# Designing a minibinder for a Flavobacterium META domain-containing protein

A tyrosine ends the target chain, right after a tryptophan, and offers a binder an aromatic ring, a hydroxyl group and backbone oxygens. It belongs to a META domain-containing protein from Flavobacterium.

Target sequence: MKTRLLLGILVSAILISCKAKMEETTQNIHRKWMLIQFENFQKETLIEKQCYLDLTDQKNAMANMGCNSLGFVYELKNDNEILFNQGRTTHMYCEDHAIESQFLSIVKTISSYKVKGHKLHLRTNTDKELIFVAEDWY

Starting 66-residue minibinder: DRRRFDVFKRFLGDNKPEEFYEEVYRYYERYRNSRDEREFRRLIRELRRKYGVPRRDFYKIEYLLD

Predicted complex (target, then binder):
């Protein structure tokens, strides 16, 4: 009489476990991330300049968008939120600084992240997206 | 596209055996026909190991996936 109720509970528990596994695999954010999509910049240019965001340290981020070394303090919250605060930067002059300038203009508006396998998606509070690939995926 | 592959070669530099680049190009052509990204990524990873190419910079293969 209660056997069908127990089977229903068991099936539900299996489904919950599958969702937990998927969420766990999307939480490995502490890697070096290479930029492959940002606004209208050509993917070729982003890769050529080796633009990156390094999150291997749990509190300090380092970035380079084709010119200066950019330092930030960052925080992760609620499994999907990220906040960047300004750290230390170098102050070099570069003739081609458009990617860096644009990144700096939006970095404090970045509010959420999602790790999907070897890709990191960052979104701003205006729903714009940056896409990165893990340097060490291959 | 040969042009796109030549850009990729420049990104990796010219210090790998020519056979390596020939095999990457062959797998890239297969990918362009099949659009099977999982197969391409697996074959490229195996090829990197076969020739002892360091992992560093190999993310640049992502350029070829578009």
């Amino acid at each position: 009489m209660k056997t069908r109720l127990l089977l229903g509970i068991l099936v539900s528990a299996i489904l919950i476990s599958c969702k937990a596994k998927m969420e766990e695999t999307t939480q490995n954010i502490h890697r070096k991330w290479m930029l492959i999509q940002f606004e209208n910049f050509q993917k070729e240019t982003l890769i050529e300049k080796q633009c990156y965001l390094d999150l291997t340290d749990q509190k300090n981020a380092m970035a380079n968008m084709g010119c200066n070394s950019l330092g930030f303090v960052y925080e992760l919250k609620n499994d999907n939120e990220i906040l960047f605060n300004q750290g230390r930067t170098t102050h070099m002059y570069c003739e081609d600084h458009a990617i860096e300038s644009q990144f700096l203009s939006i970095v404090k508006t970045i509010s959420s992240y999602k790790v999907k396998g070897h890709k990191l998606h960052l979104r701003t509070n205006t729903d714009k997206e940056l896409i990165f690939v893990a340097e060490d995926w291959y | 596209d040969r042009r796109r592959f030549d850009v990729f070669k420049r990104f990796l530099g010219d210090n790998k055996p020519e056979e390596f680049y020939e095999e990457v190009y062959r797998y890239y052509e297969r990918y362009r026909n099949s659009r099977d990204e999982r197969e391409f990524r697996r074959l490229i990873r195996e090829l990197r190991r076969k020739y002892g190419v360091p992992r560093r910079d190999f993310y640049k293969i992502e350029y070829l996936l578009d």

At the start, binder helices 3 and 4 gather around that tyrosine, target Y138, while helix 1 meets the target helix bearing E44, I47 and E48. All structures and binding outcomes here are computed predictions, not measurements.

Each candidate is made from, and compared with, the best design so far, called the template. Residues belong to the binder unless marked as the target's.

## R41Y/Y63V

Is R41Y/Y63V predicted to be positive, negative or null for affinity?

Result: Strongly positive, most likely, and this candidate becomes the template. In helix 3, R41 hydrogen-bonds to target H118 and Y138 but sits near the like charge of target K119. Y41 removes that charge, keeps the histidine bond and lies against target H118, W137 and Y138. In helix 4, V63 touches target E44 as Y63 does, and elsewhere R10 gains a salt bridge to target E48. This candidate cannot divide the credit between its changes.

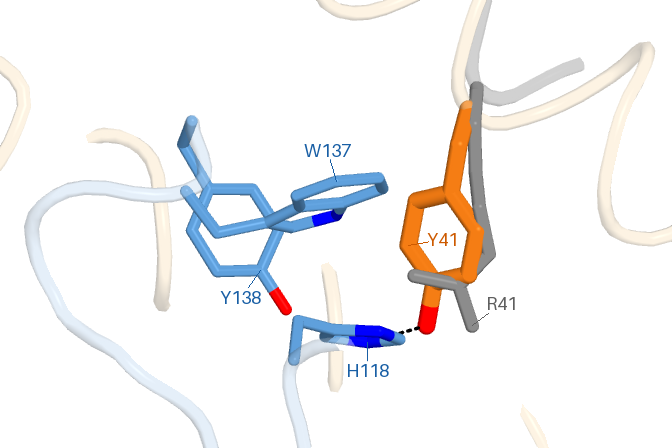
R41Y beside target H118, W137 and Y138, with the old side chain gray, the new one orange and target residues blue. Throughout, dashed lines are the polar contacts of just the one model drawn; the text counts only contacts that most of the models share.

## L12F/Y41R/V63Y

Can L12F/Y41R/V63Y be regarded as beneficial for predicted engagement of the target?

Result: No, it is inconsequential, and the template stays. Position 12, in helix 1, has no lasting target contact with either side chain. The restored R41 now hydrogen-bonds to the backbone of target W137. E37 and I44 also reach that tryptophan as R45 loses its packing there, and E37 bonds to target H118. This rearrangement may explain why undoing both earlier changes costs nothing here, though the contacts reveal no role for F12.

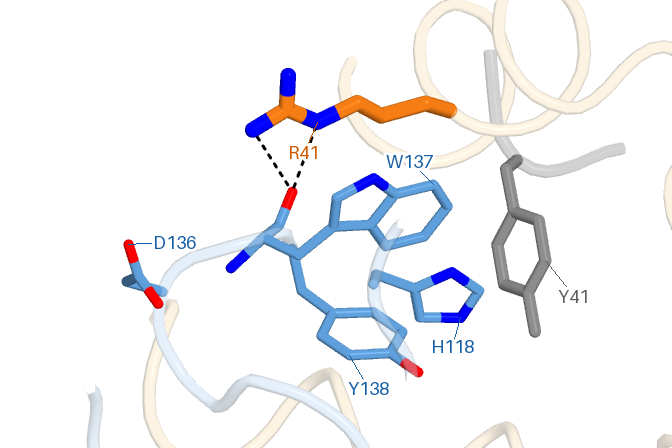
Y41R with target H118, D136, W137 and Y138.

## Y41V

Is Y41V expected to increase the binder's affinity for the target?

Result: No; a large decrease is expected, so Y41 stays. Valine still touches target Y138 but gives up target H118 and W137, and Y59 loses a hydrogen bond to the backbone of target I47. Valine is probably too short for a gap that tyrosine and arginine can both span.

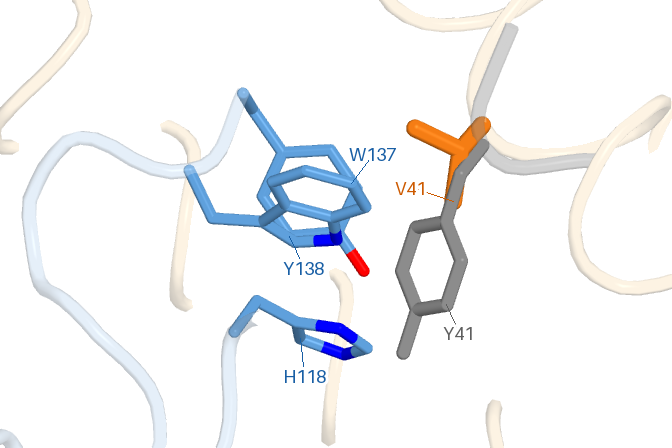
Y41V with target H118, W137 and Y138.

## K60L

How does K60L rate as a modification to predicted binding?

Result: Very harmful, most likely, so K60 stays. This helix 4 lysine lies against target I47 and Q50, whereas leucine only grazes the isoleucine. F11 also loses contact with target E44, and R55 with target D136. Lysine's long, flexible carbon chain may fit this surface in a way that branched leucine cannot.

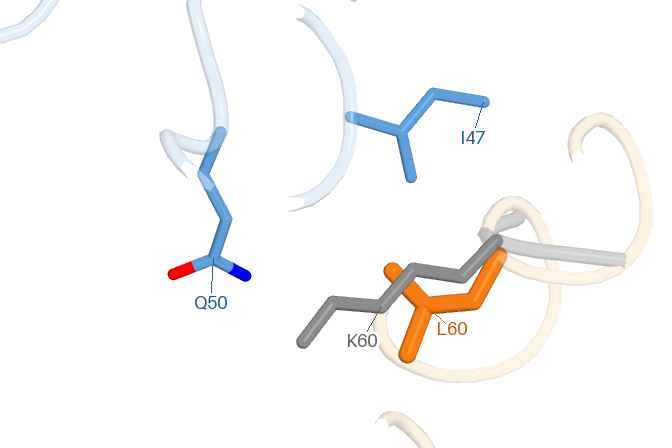
K60L with target I47 and Q50.

## R10H/E62Y

Is the predicted effect of R10H/E62Y on affinity positive, negative or null?

Result: Strongly negative, most likely, and neither change is kept. In the template, R10 in helix 1 pairs with target E48. E62 in helix 4 nestles against target I36, V133 and Y138, hydrogen-bonds to that tyrosine and makes a backbone hydrogen bond with target K43. The candidate cannot be placed reliably on the target, so its contacts are unknown and either change could be responsible.

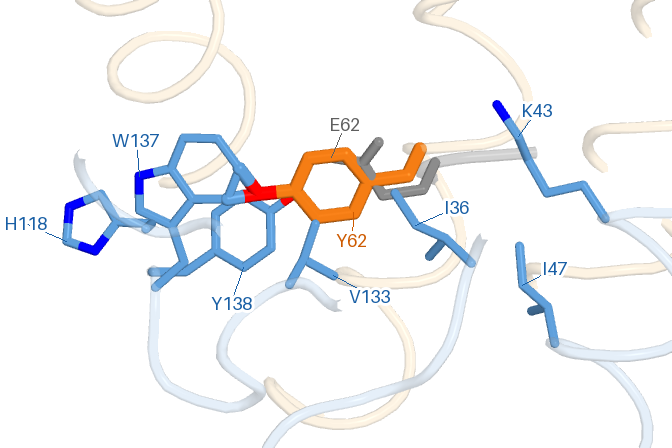
E62Y among target I36, K43, H118, V133 and Y138.

## R45K

Can R45K be expected to benefit engagement of the target?

Result: No, it is predicted to be inconsequential, and R45 stays. In helix 3, both side chains rest on target W137 and Y138. Lysine lacks arginine's hydrogen bond to the tryptophan backbone, while Y59 gains contact with target V133. That bond seems dispensable when a long, positive side chain preserves the packing.

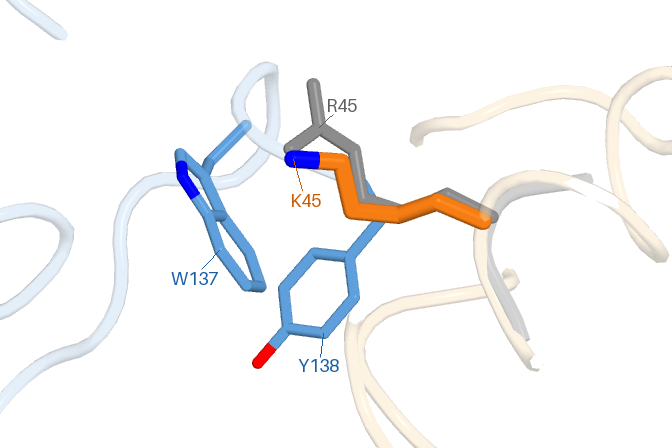
R45K with target W137 and Y138.

## K60L/D66Q

Is K60L/D66Q expected to raise affinity?

Result: No; a large decrease is expected, and the template stands. At the binder's tail, D66 only brushes target K43, while Q66 hydrogen-bonds to target E44. However, L60 again loses target Q50 and most of its contact with target I47. Since K60L does comparable damage alone, it is the likely cause, and the new bond does not rescue it.

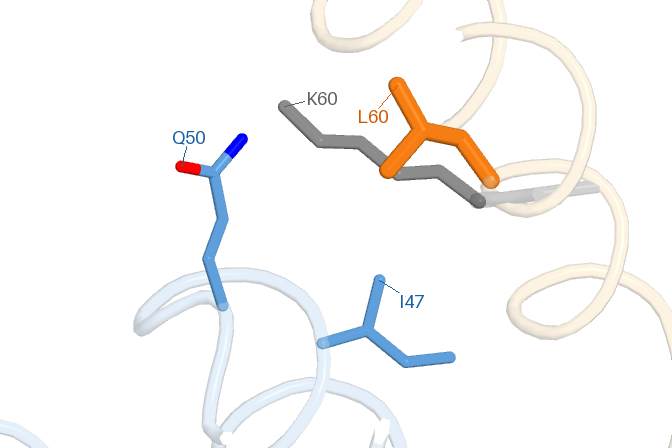
The K60L change beside target I47 and Q50.

## R55K/V63H

How does R55K/V63H rate for modelled binding?

Result: Very harmful, most likely, and both changes are dropped. In the template's helix 4, R55 lies against target D136 and Y138, and V63 against target E44. No dependable bound arrangement emerges for the candidate. Losing arginine's broad, flat end group or adding a ring at position 63 could each matter, but their effects cannot be separated.

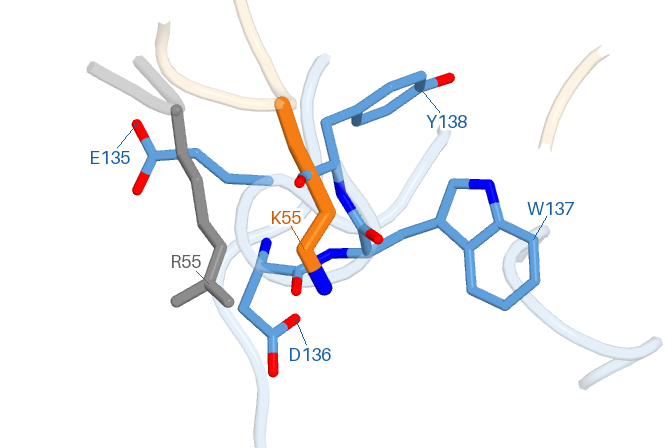
R55K laid onto the template's pose, near target E135, D136, W137 and Y138.

## L65I

Is L65I positive, negative or null for predicted affinity?

Result: Positive, most likely, and I65 enters the template. This residue, in the loop after helix 4, makes the same backbone hydrogen bond with target K43 before and after. Elsewhere, Y59 gains contact with target V133, while R45, R55 and K60 lose their packing with target Y138, D136 and Q50, respectively. These shifts do not clearly explain the gain.

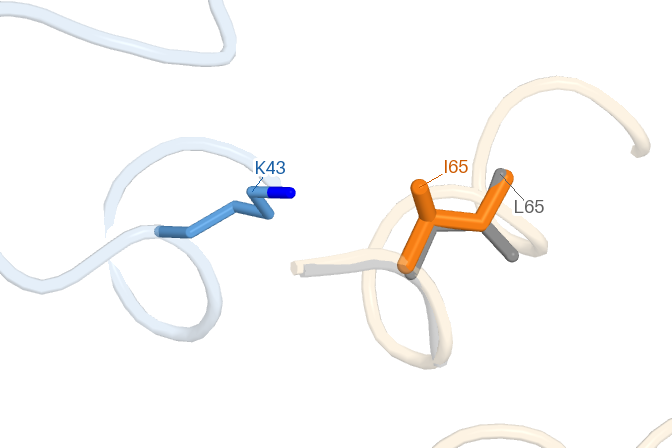
L65I with target K43.

## V63Y

Can V63Y be regarded as beneficial for modelled engagement?

Result: No, it is detrimental, so V63 stays. Both side chains touch target E44, so the contacts offer no explanation. Compact valine may simply sit more easily against the target helix. With position 63 now tested alone, it seems likely that Y63V contributes to the first candidate's gain.

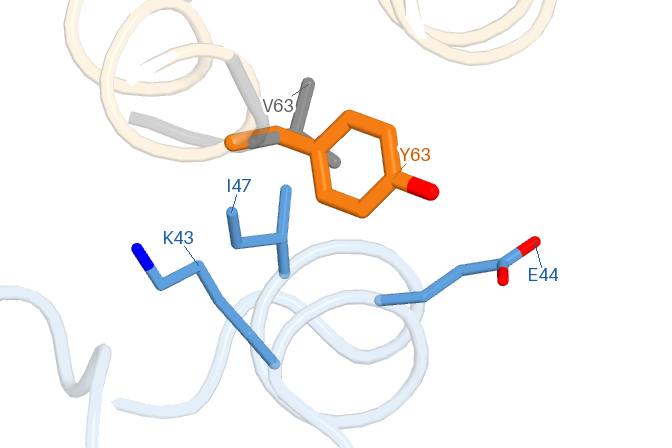
V63Y with target K43, E44 and I47.

## R10Y/R45W/I65D

Is R10Y/R45W/I65D expected to strengthen binding?

Result: No; a large decrease is expected, and none of the changes is kept. In this template, R10 skims target E44, R45 lies on target W137 and bonds to its backbone, and I65 makes its backbone bond with target K43. The candidate has no trustworthy placement to compare. Removing two positive charges and adding a negative one may suit this acid-rich site poorly, but no single change can be blamed.

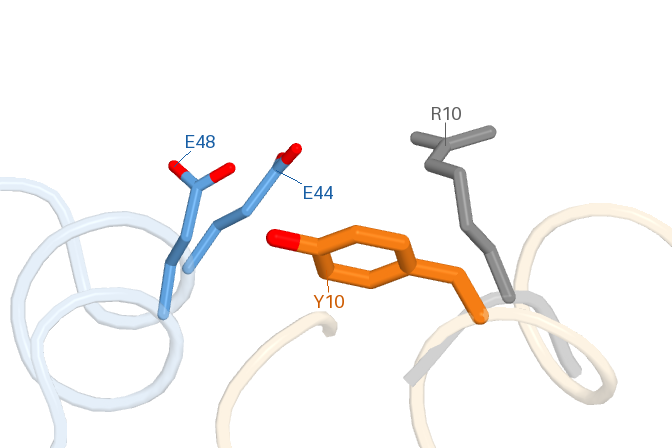
R10Y laid onto the template's pose, near target E44 and E48.

## D1M/F58M/Y59W

How does D1M/F58M/Y59W rate as a modification to predicted binding?

Result: Beneficial, most likely, and all three changes join the template. Position 1 makes no lasting target contact either way, and in helix 4, M58 takes over the contact of F58 with target Y138. W59 keeps target M34, I47 and Y138, gives up target V133 and reaches target Q50 and E135. R45 regains target Y138, and R55 regains target D136. Tryptophan's wider ring system is a plausible source of the gain, although it is not tested alone.

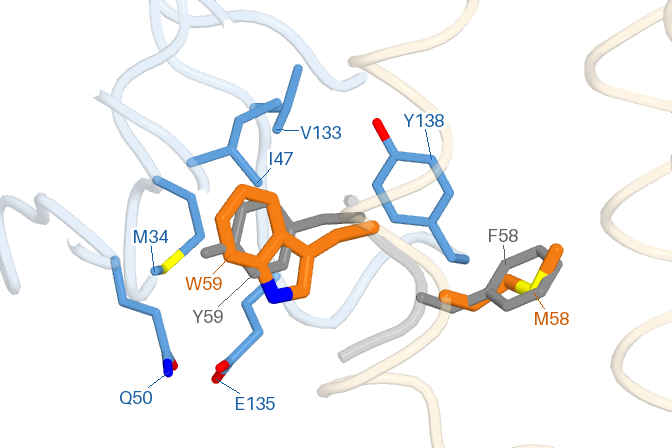
Y59W and F58M with target M34, I47, Q50, V133, E135 and Y138.

## F11K

Is F11K predicted to be positive, negative or null for affinity?

Result: Strongly negative, most likely, so F11 stays. From helix 1, its ring covers target E44, I47 and E48. Lysine keeps only target E48, adding a hydrogen bond to its backbone. Despite the nearby acids, this patch appears to reward nonpolar cover of the isoleucine and the glutamates' carbon stems more than another positive charge.

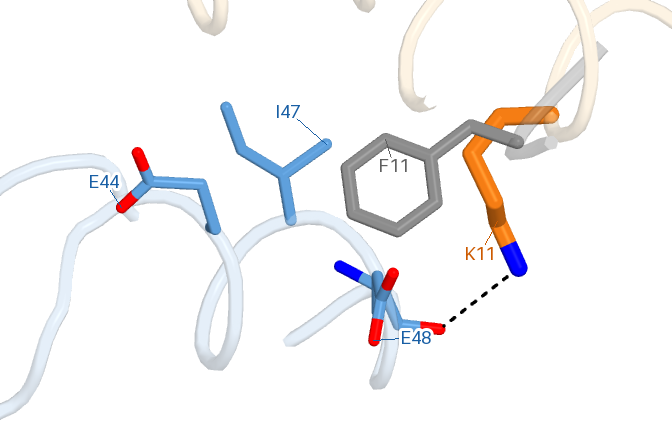
F11K with target E44, I47 and E48.

## R10H

Can R10H be expected to benefit engagement of the target?

Result: No, it is predicted to be detrimental, and R10 stays. In the current template, arginine forms a salt bridge with target E48. Histidine touches that glutamate and hydrogen-bonds to it, while V7 loses contact with target E44. A shorter, mostly uncharged side chain is probably an incomplete substitute for the ion pair.

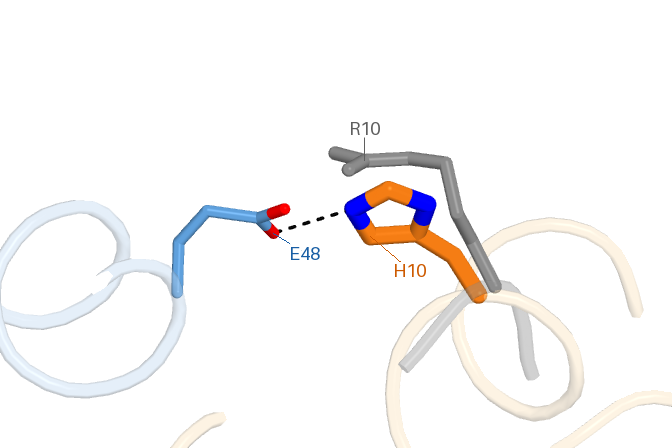
R10H with target E48.

## W59Y/V63Y

Is W59Y/V63Y expected to increase affinity?

Result: No; a large decrease is expected, and the template stands. Y59 bonds to the backbone of target I47 but loses target Q50 and E135, while position 63 still touches target E44. K60 regains target Q50, but R3 and V7 both lose target E44. V63Y alone is less damaging on an earlier template, which suggests, without proving, that tryptophan matters at position 59.

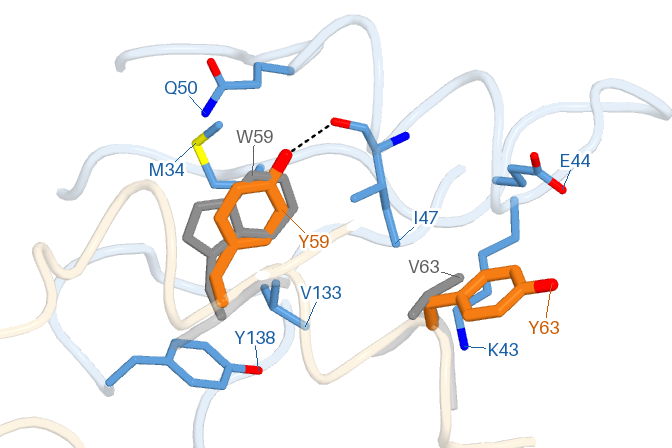
W59Y and V63Y with target M34, E44, I47, Q50 and Y138.

## R3Q

How does R3Q rate for modelled binding?

Result: Neutral, most likely, and the template keeps R3. Near the start of helix 1, arginine forms a salt bridge with target E44, whereas glutamine has no persistent target contact. An ion pair so close to the chain's end may be mobile and exposed to water, and therefore worth little.

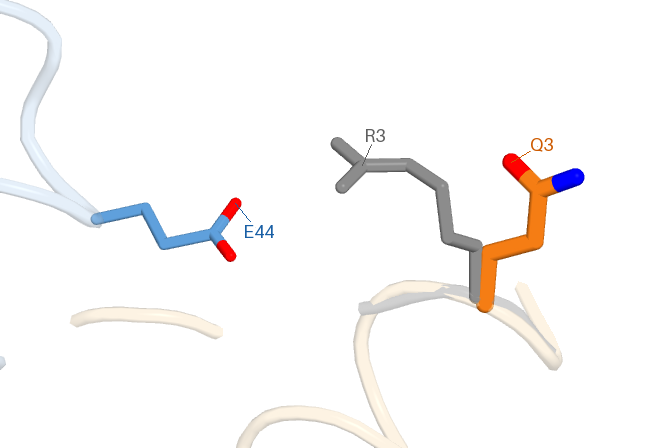
R3Q with target E44.

## E62M

Is E62M positive, negative or null for predicted affinity?

Result: Strongly negative, most likely, so E62 stays. Here the glutamate lies against target I36, V133 and Y138 and hydrogen-bonds to target H118 and Y138, besides its backbone bond with target K43. With methionine, the binder finds no reliable position on the target. Methionine could supply packing but cannot mimic a carboxylate, so the side-chain hydrogen bonds probably help anchor the interface. The outcome of R10H/E62Y fits that reading.

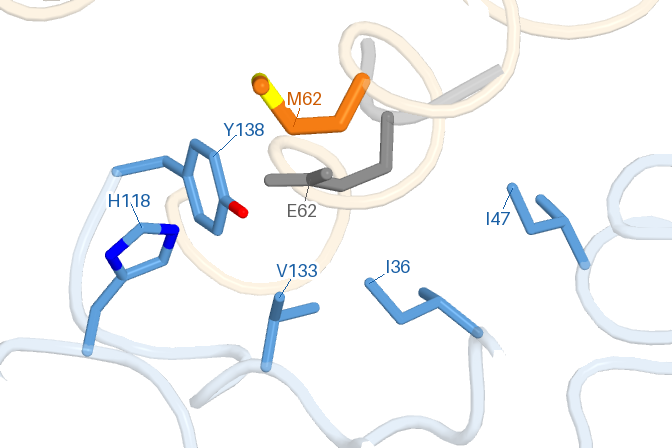
E62M laid onto the template's pose, among target I36, I47, H118, V133 and Y138.

## The final design: D1M/R41Y/F58M/Y59W/Y63V/L65I

The best design overall is the template that emerges from D1M/F58M/Y59W. It is predicted to bind far better than the starting design, and its interface is modelled with confidence.

Final sequence: MRRRFDVFKRFLGDNKPEEFYEEVYRYYERYRNSRDEREFYRLIRELRRKYGVPRRDMWKIEVLID

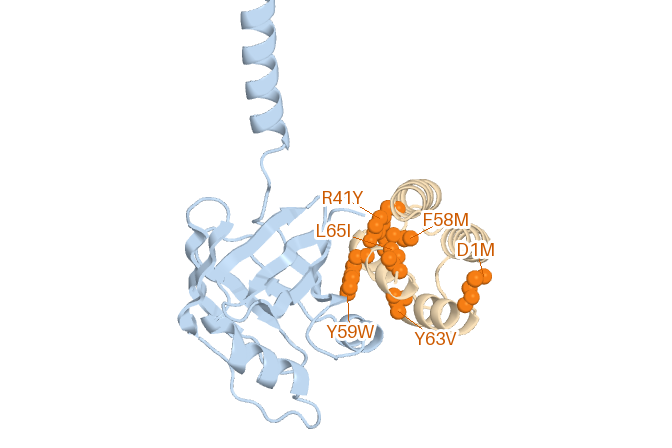
The whole final complex, with the target pale blue, the binder pale orange and side chains that differ from the start as orange spheres.

## What this target wants from a binder

The predictions favor surrounding target Y138, here with Y41, R45, R48, R55, M58, W59, I61 and E62. Position 62 calls for glutamate, which both packs and hydrogen-bonds. Position 41 appears to need reach toward target H118 and W137: tyrosine supplies it, and arginine does as well in one combination. Position 45 accepts arginine or lysine. A broad aromatic ring is favored at 59, over target M34 and I47, although tryptophan is only tested alongside other changes.

Along the target helix, the predictions favor phenylalanine at 11 and lysine at 60 against target I47, arginine at 10 opposite target E48, and compact valine at 63. Isoleucine is preferred to leucine at 65 for reasons that remain unclear, and the salt bridge from R3 appears optional.

They argue against a short side chain at 41, leucine at 60, lysine at 11, histidine at 10, a bulky ring at 63 and loss of the carboxylate at 62.